The target is a minor capsid protein, with the sequence: MLMLKPPKKFLVDSFIYREYLGEGDYNKPIYGDYATIENCRIDRGSQYTFSSSGKQLLYNAVIFCYEGLTTPLPTFKEQSLVIYDGKEHVITKVDTVIDAYSKTIYSYELEVV

The starting design is a 67-residue minibinder: MKEELTRRTMRAFPNPVDLFEIVVDKAGGDDVDEEDARELRRVIRNGSRDEVVAAVVEGLEEQRRRQ

Structure prediction before any mutation:
Amino acid sequence: MLMLKPPKKFLVDSFIYREYLGEGDYNKPIYGDYATIENCRIDRGSQYTFSSSGKQLLYNAVIFCYEGLTTPLPTFKEQSLVIYDGKEHVITKVDTVIDAYSKTIYSYELEVV
Amino acid sequence: MKEELTRRTMRAFPNPVDLFEIVVDKAGGDDVDEEDARELRRVIRNGSRDEVVAAVVEGLEEQRRRQ
Repeated sequence: MLMLKPPKKFLVDSFIYREYLGEGDYNKPIYGDYATIENCRIDRGSQYTFSSSGKQLLYNAVIFCYEGLTTPLPTFKEQSLVIYDGKEHVITKVDTVIDAYSKTIYSYELEVV
Repeated sequence: MKEELTRRTMRAFPNPVDLFEIVVDKAGGDDVDEEDARELRRVIRNGSRDEVVAAVVEGLEEQRRRQ
């Protein structure tokens, strides 16, 4: 299809990404260097799920990053930090969208809290 | 695949004004027939999710065939 990726001019958001590298002493997370990720879409809006324990936060935003448009485009990891709006957020889920024909990355969708 | 990618773009831009502008831009921008653009806007604003997906996919396929 005519690459229904949003045109770059609609991808006006940016964030700082720090890759989760594992746990250090006392289970303290270790993060990599700052990377400024440009030309993405941050769709702010809290979503909740319901469980036997009551209402639980699912995410506060979803960040949409597109191969060929968002730069740089690392392989995002769950538990990594995302910084925007003056706050740290944690990636809880990475949904990797693969082009079924070429088997290459089409986009990432990042749920953050 | 075309429907899935359309749904993912709708998730990224849930505002119907943004979705309309994106689809028109991908379909040819100022070269898009005005009647077609008006009908697309109407469907995006008023249609069910499935109706919107179908209209977007069909609109982009028709513009591709013209080019």

The site combines the target's N-terminal segment with a neighboring set of strands. Target L4, P6, P7 and F10 offer a nonpolar surface to binder helix 2 and loop residue F13. On the strands, target F64, V97 and Y106 and the acidic D95, E109 and E111 meet binder helix 1. All structures and binding outcomes here are predicted from models of the complex, not measured. Each design is compared with the current lead, initially the starting design.

Following K26N, the complex shows improved predicted binding, and this design becomes the current lead. In helix 2, asparagine keeps the lysine's contact with target L4 and its hydrogen bond to the K5 backbone, while giving up P7. Elsewhere, binder L5 and T9 gain packing against target M3 and L4, and binder R11 gains a hydrogen bond to target Y59, although binder D25 loses its salt bridge to target K9. A shorter, neutral side chain may let the binder settle more closely.

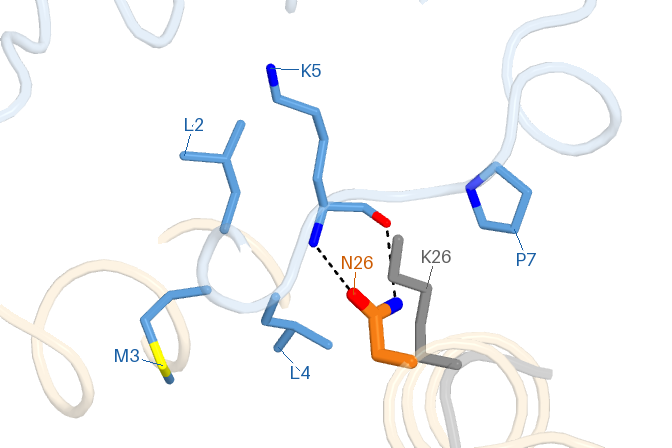
K26N beside target L4, K5 and P7, with the old side chain in gray, the new one in orange and target residues in blue. Each close-up shows one of several predicted models, with close polar atoms joined by dashes; the description keeps to bonds found in a majority of the models.

L5K/I22V is predicted to be strongly affinity-reducing. In the current lead, L5 of helix 1 rests against target M3 and Y106, and I22 of helix 2 against target P6, P7 and F10. The variant cannot be placed reliably, so its contacts are unknown. Adding charge at one nonpolar patch and removing bulk at another could both contribute.

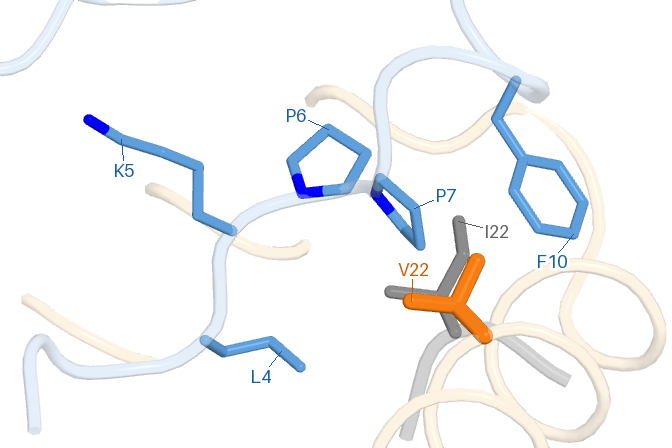
I22V near target P6, P7 and F10, with the variant laid onto the earlier design's pose.

It seems from the models that F13Q/I22L, placed in the current lead, is highly unfavorable to binding. Binder F13 normally lies against target P6, F10 and R41, sharing P6 and F10 with binder I22. No dependable arrangement emerges for the variant. Glutamine removes an aromatic surface and leucine shifts a branch point, either of which might disturb this cluster.

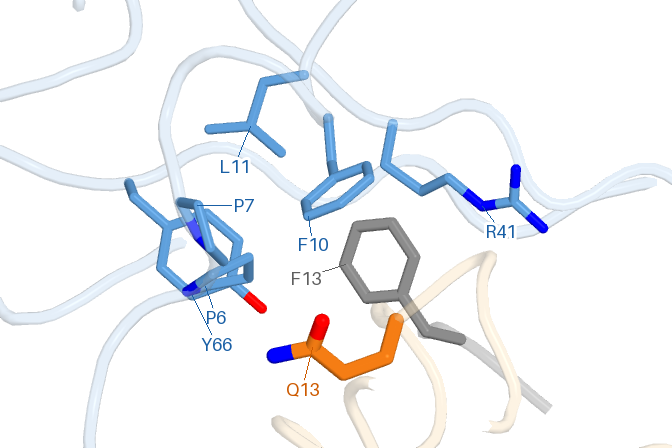
F13Q among target P6, F10 and R41.

The L5M/R11I variant's affinity is estimated to be far lower than that of the current lead. R11, in binder helix 1, forms salt bridges with target E109 and E111, hydrogen-bonds to Y59 and lies along V62 and F64. Isoleucine cannot supply those polar interactions, a plausible cost, but the variant's position is uncertain and the effect of L5M cannot be separated.

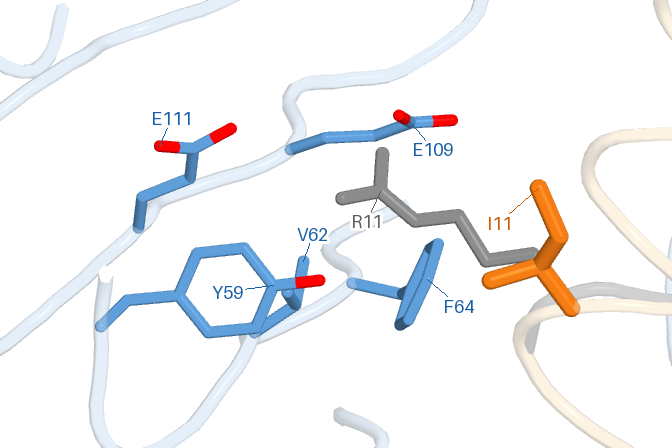
R11I with target Y59, F64, E109 and E111.

Once V23I is introduced, the predicted interaction weakens. Both valine and isoleucine at this helix 2 position only graze target L4. Binder R11 loses its hydrogen bond to target Y59, while binder T9 gains one to the target L4 backbone and binder R64 reaches target L2. These mixed changes do not clearly explain the decline.

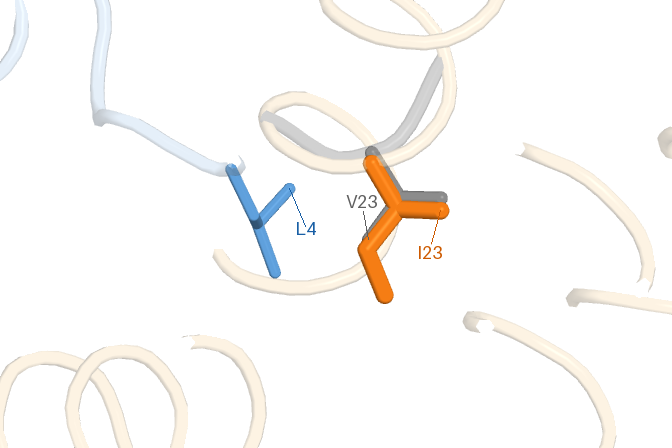
V23I next to target L4.

Following K2L/F13M, modeled binding is severely impaired. Binder K2, in helix 1, has no consistent partner in the current lead, whereas F13 engages target P6, F10 and R41. The variant yields no trustworthy complex. Loss of the ring is the likelier cause, since flexible methionine may not reproduce its flat packing surface.

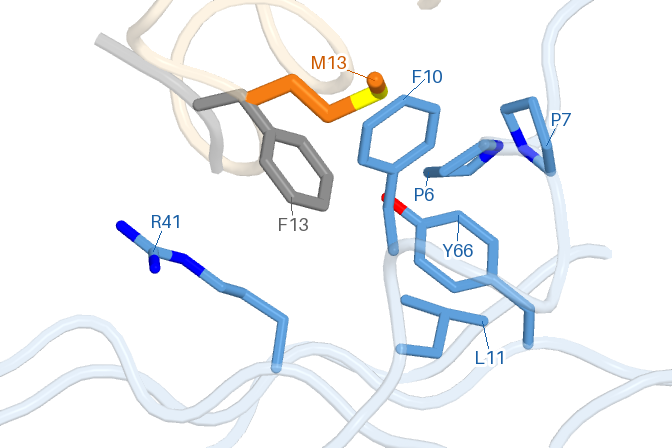
F13M near target P6, F10 and R41.

The predictions class A12F/L60V as strongly affinity-reducing. A12 of binder helix 1 sits against target F64, with its backbone hydrogen-bonded to target R41, and L60 of helix 4 touches target L4. The new contacts cannot be assigned. Phenylalanine may crowd the close approach at position 12, and valine may fall short of L4.

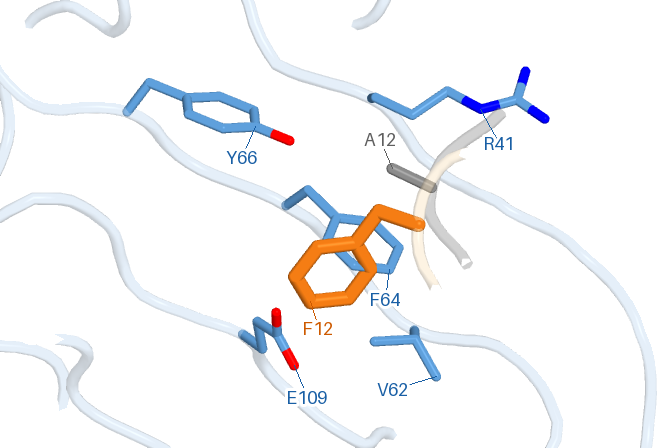
A12F near target R41, F64 and Y66, with the variant superimposed on the earlier design's pose.

In the current lead, R11K/D25R/L60P appears highly unfavorable to predicted binding. The replaced residues had contacted the target's acidic strand patch, P7 and L4, respectively, and the variant has no well-defined placement. Lysine preserves the charge at position 11, but arginine at 25 may be repelled by target K9, and proline may disrupt helix 4.

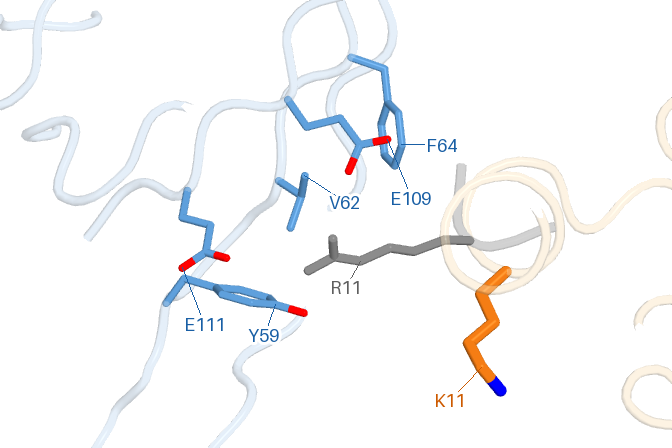
R11K beside target F64, E109 and E111.

The M1Q variant's affinity is estimated to be higher than that of the current lead, and the replacement is carried forward. The binder's N-terminal methionine only brushes target V97, I98 and D99. Glutamine hydrogen-bonds to the backbone of target I98 and A100 and packs against D99 and A100. A polar amide seems well suited to this exposed backbone, outweighing the loss of contact between binder R11 and target V62.

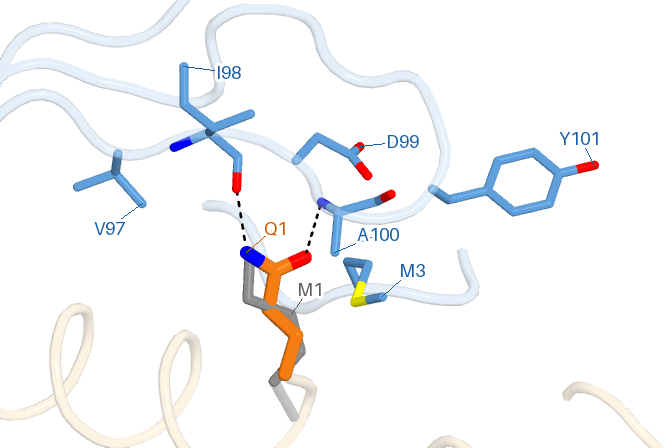
M1Q alongside target I98, D99 and A100.

Once T9Q/D25A/R64A is introduced, the computed interaction weakens sharply. Q9 in binder helix 1 retains target L4, adds packing against Y66 and hydrogen-bonds to Y66 and Y106. However, A25 nearly loses target P7, and binder V23 no longer packs against target L4. Position 64 in helix 4 stays marginal, shifting from target L2 to M1. Burying a polar amide or removing the acid near target K9 may cost more than the new bonds return.

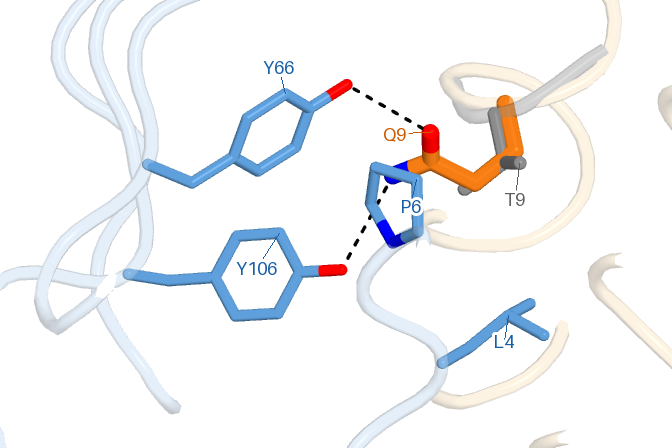
T9Q among target L4, Y66 and Y106.

Following Q1R/D18M/E21W, the complex shows greatly impaired predicted binding. The design removes the glutamine that bonds to target I98 and A100, along with helix 2 acids that lie against target F10. Its own geometry is unresolved. Lost backbone bonds, a bulky tryptophan and reduced negative charge near target K9 are all possible causes.

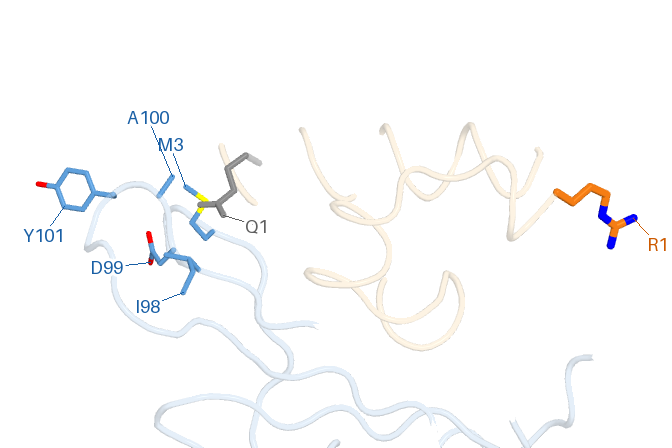
Q1R near target I98, D99 and A100, with the variant laid onto the earlier design's pose.

A12K/N26E is computed to be strongly affinity-reducing. In the current lead, A12 adjoins target R41 and F64, while N26 meets target L4 and the K5 backbone. No reliable complex is obtained. Lysine would bring length and like charge toward R41, and the glutamate side chain lacks asparagine's ability to donate a hydrogen bond, so either could be responsible.

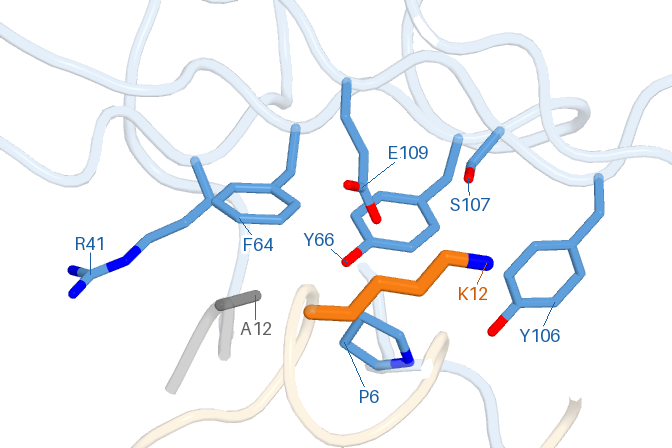
A12K near target R41, F64 and Y66, with the variant overlaid on the earlier design's pose.

It seems that K2Y, placed in the current lead, is unfavorable to modeled binding. Binder K2 here rests against target L2 and M3. Tyrosine keeps target L2 and hydrogen-bonds to its backbone, but loses M3. Meanwhile, binder Q1 loses its hydrogen bonds to target I98 and A100 and its packing against A100, suggesting that the local gain comes at its neighbor's expense.

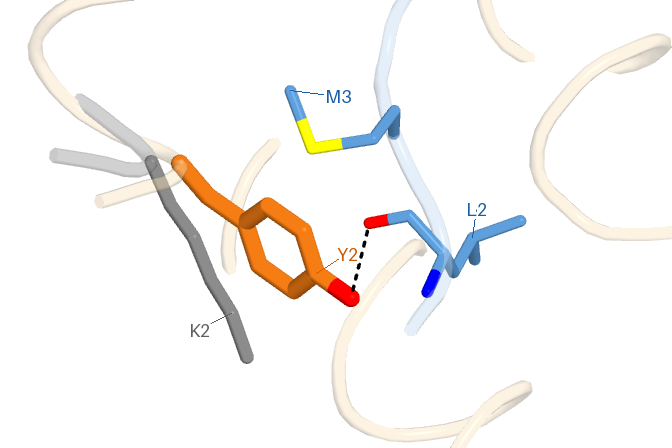
K2Y beside target L2 and M3.

The T9M/D25E variant's affinity is estimated to exceed that of the current lead, which it replaces. Threonine packs only against target L4, whereas methionine extends across L4, K5 and P6. Glutamate keeps target P7 and forms a salt bridge with K9, probably helped by its extra methylene. Binder I22 and V23 lose packing against target L4. Broader nonpolar coverage and charge pairing may both help, although neither replacement is tested alone.

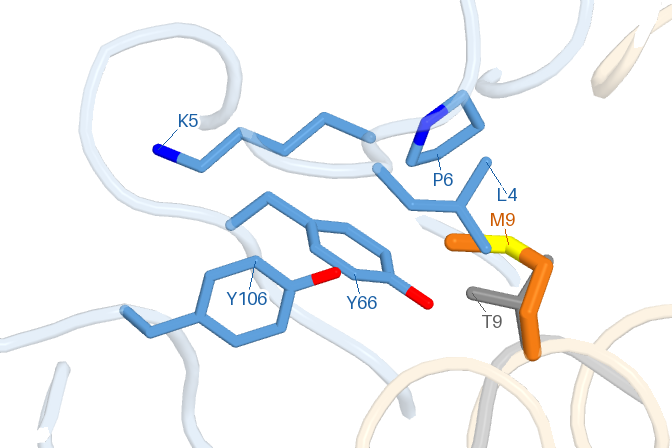
T9M with target L4, K5 and P6.

Once R11N/F13M/E21V is introduced, the interaction is expected to weaken greatly. The design removes the charge paired with target E109 and E111, the ring against target P6, F10 and R41, and an acid resting on F10. The models settle on no convincing arrangement, perhaps because both parts of the site lose support together.

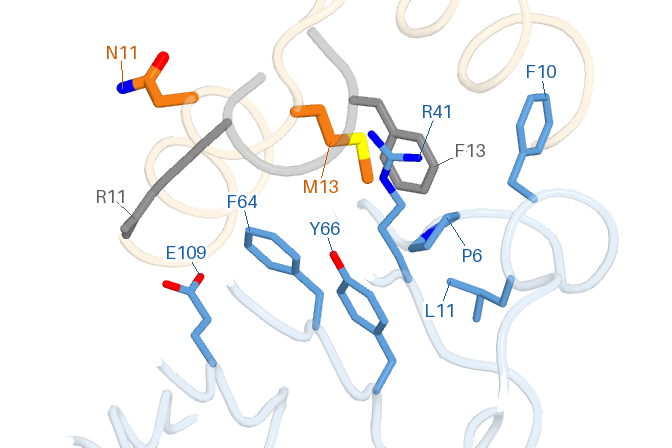
F13M and R11N near target P6, F10, R41, F64 and E109, with the variant laid onto the earlier design's pose.

Following L5V/A12T/I22V, predicted binding is much poorer. Binder V5 adds target M3 and V97 to its Y106 contact. T12 touches target P6 and R41 but loses alanine's F64 contact and backbone hydrogen bond to R41. V22 keeps target P7 and exchanges P6 and F10 for L4. Peripheral contacts appear with target Y101 and M1, while binder Q1 loses its backbone bonds. The pattern suggests a shifted, less complementary fit.

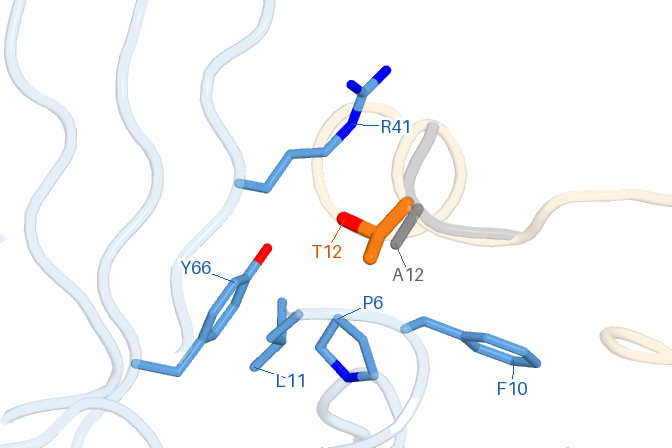
A12T near target P6, F10 and R41, with the old binder laid onto the new pose.

A12Y is predicted to be strongly affinity-reducing. The close fit of alanine against target F64 and R41 gives way to a complex that cannot be modeled with confidence. Because this replacement stands alone, it supports the inference that position 12 has little room, consistent with the designs containing phenylalanine, lysine or threonine there.

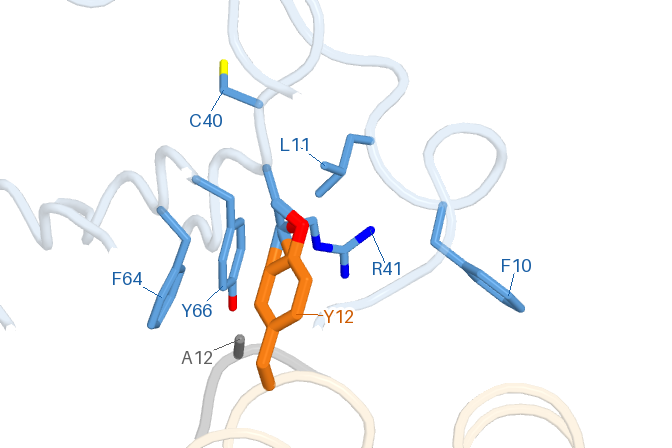
A12Y among target R41, F64 and Y66.

It seems that K2L/R11K/G59F is favorable to predicted binding, and this design becomes the current lead. Binder K11 keeps target F64 and the E109 salt bridge but gives up Y59 and E111. Binder position 2, without a steady partner in the preceding lead, now lightly touches target L2 and L4. Position 59 in helix 4 has no persistent contact before or after. The contacts do not explain the gain, though the result suggests that K2L and R11K were not the main liabilities in their earlier combinations.

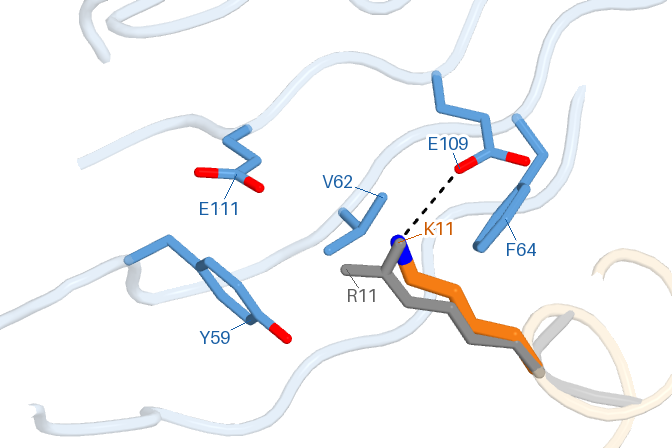
R11K with target Y59, F64, E109 and E111.

This design, M1Q/K2L/T9M/R11K/D25E/K26N/G59F relative to the start, is the best overall. It has a confidently modeled interface and far better predicted binding than the starting design. Its sequence is: QLEELTRRMMKAFPNPVDLFEIVVENAGGDDVDEEDARELRRVIRNGSRDEVVAAVVEFLEEQRRRQ

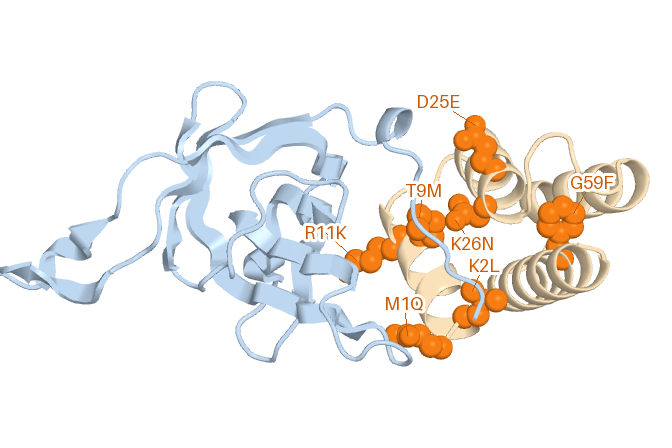
The whole final complex, with the target in pale blue, the binder in pale orange and side chains that differ from the start as orange spheres.

The predictions favor a binder that covers the target's N-terminal segment with nonpolar side chains: M9 along target L4 to P6, aromatic F13 and branched I22 around target P6 and F10, and L60 against target L4. Over the strands, they favor hydrophobic L5 on target Y106, a small A12 beside target R41 and F64, and positive charge at binder positions 8 and 11 facing target D95 and E109. Polar residues complete the edges, with Q1 and N26 bonding to the target backbone and E21 and E25 pairing with target K9. R8 is never varied, and several other positions change only in combination, so their individual roles are inferred.

The predictions disfavor larger residues at binder position 12, tyrosine at 2 and isoleucine at 23. They also disfavor combinations that remove the F13 ring, the charge at 11 or the acid at 25, or that replace L5, I22 or L60. New hydrogen bonds do not by themselves improve modeled binding, particularly when established contacts are lost in exchange.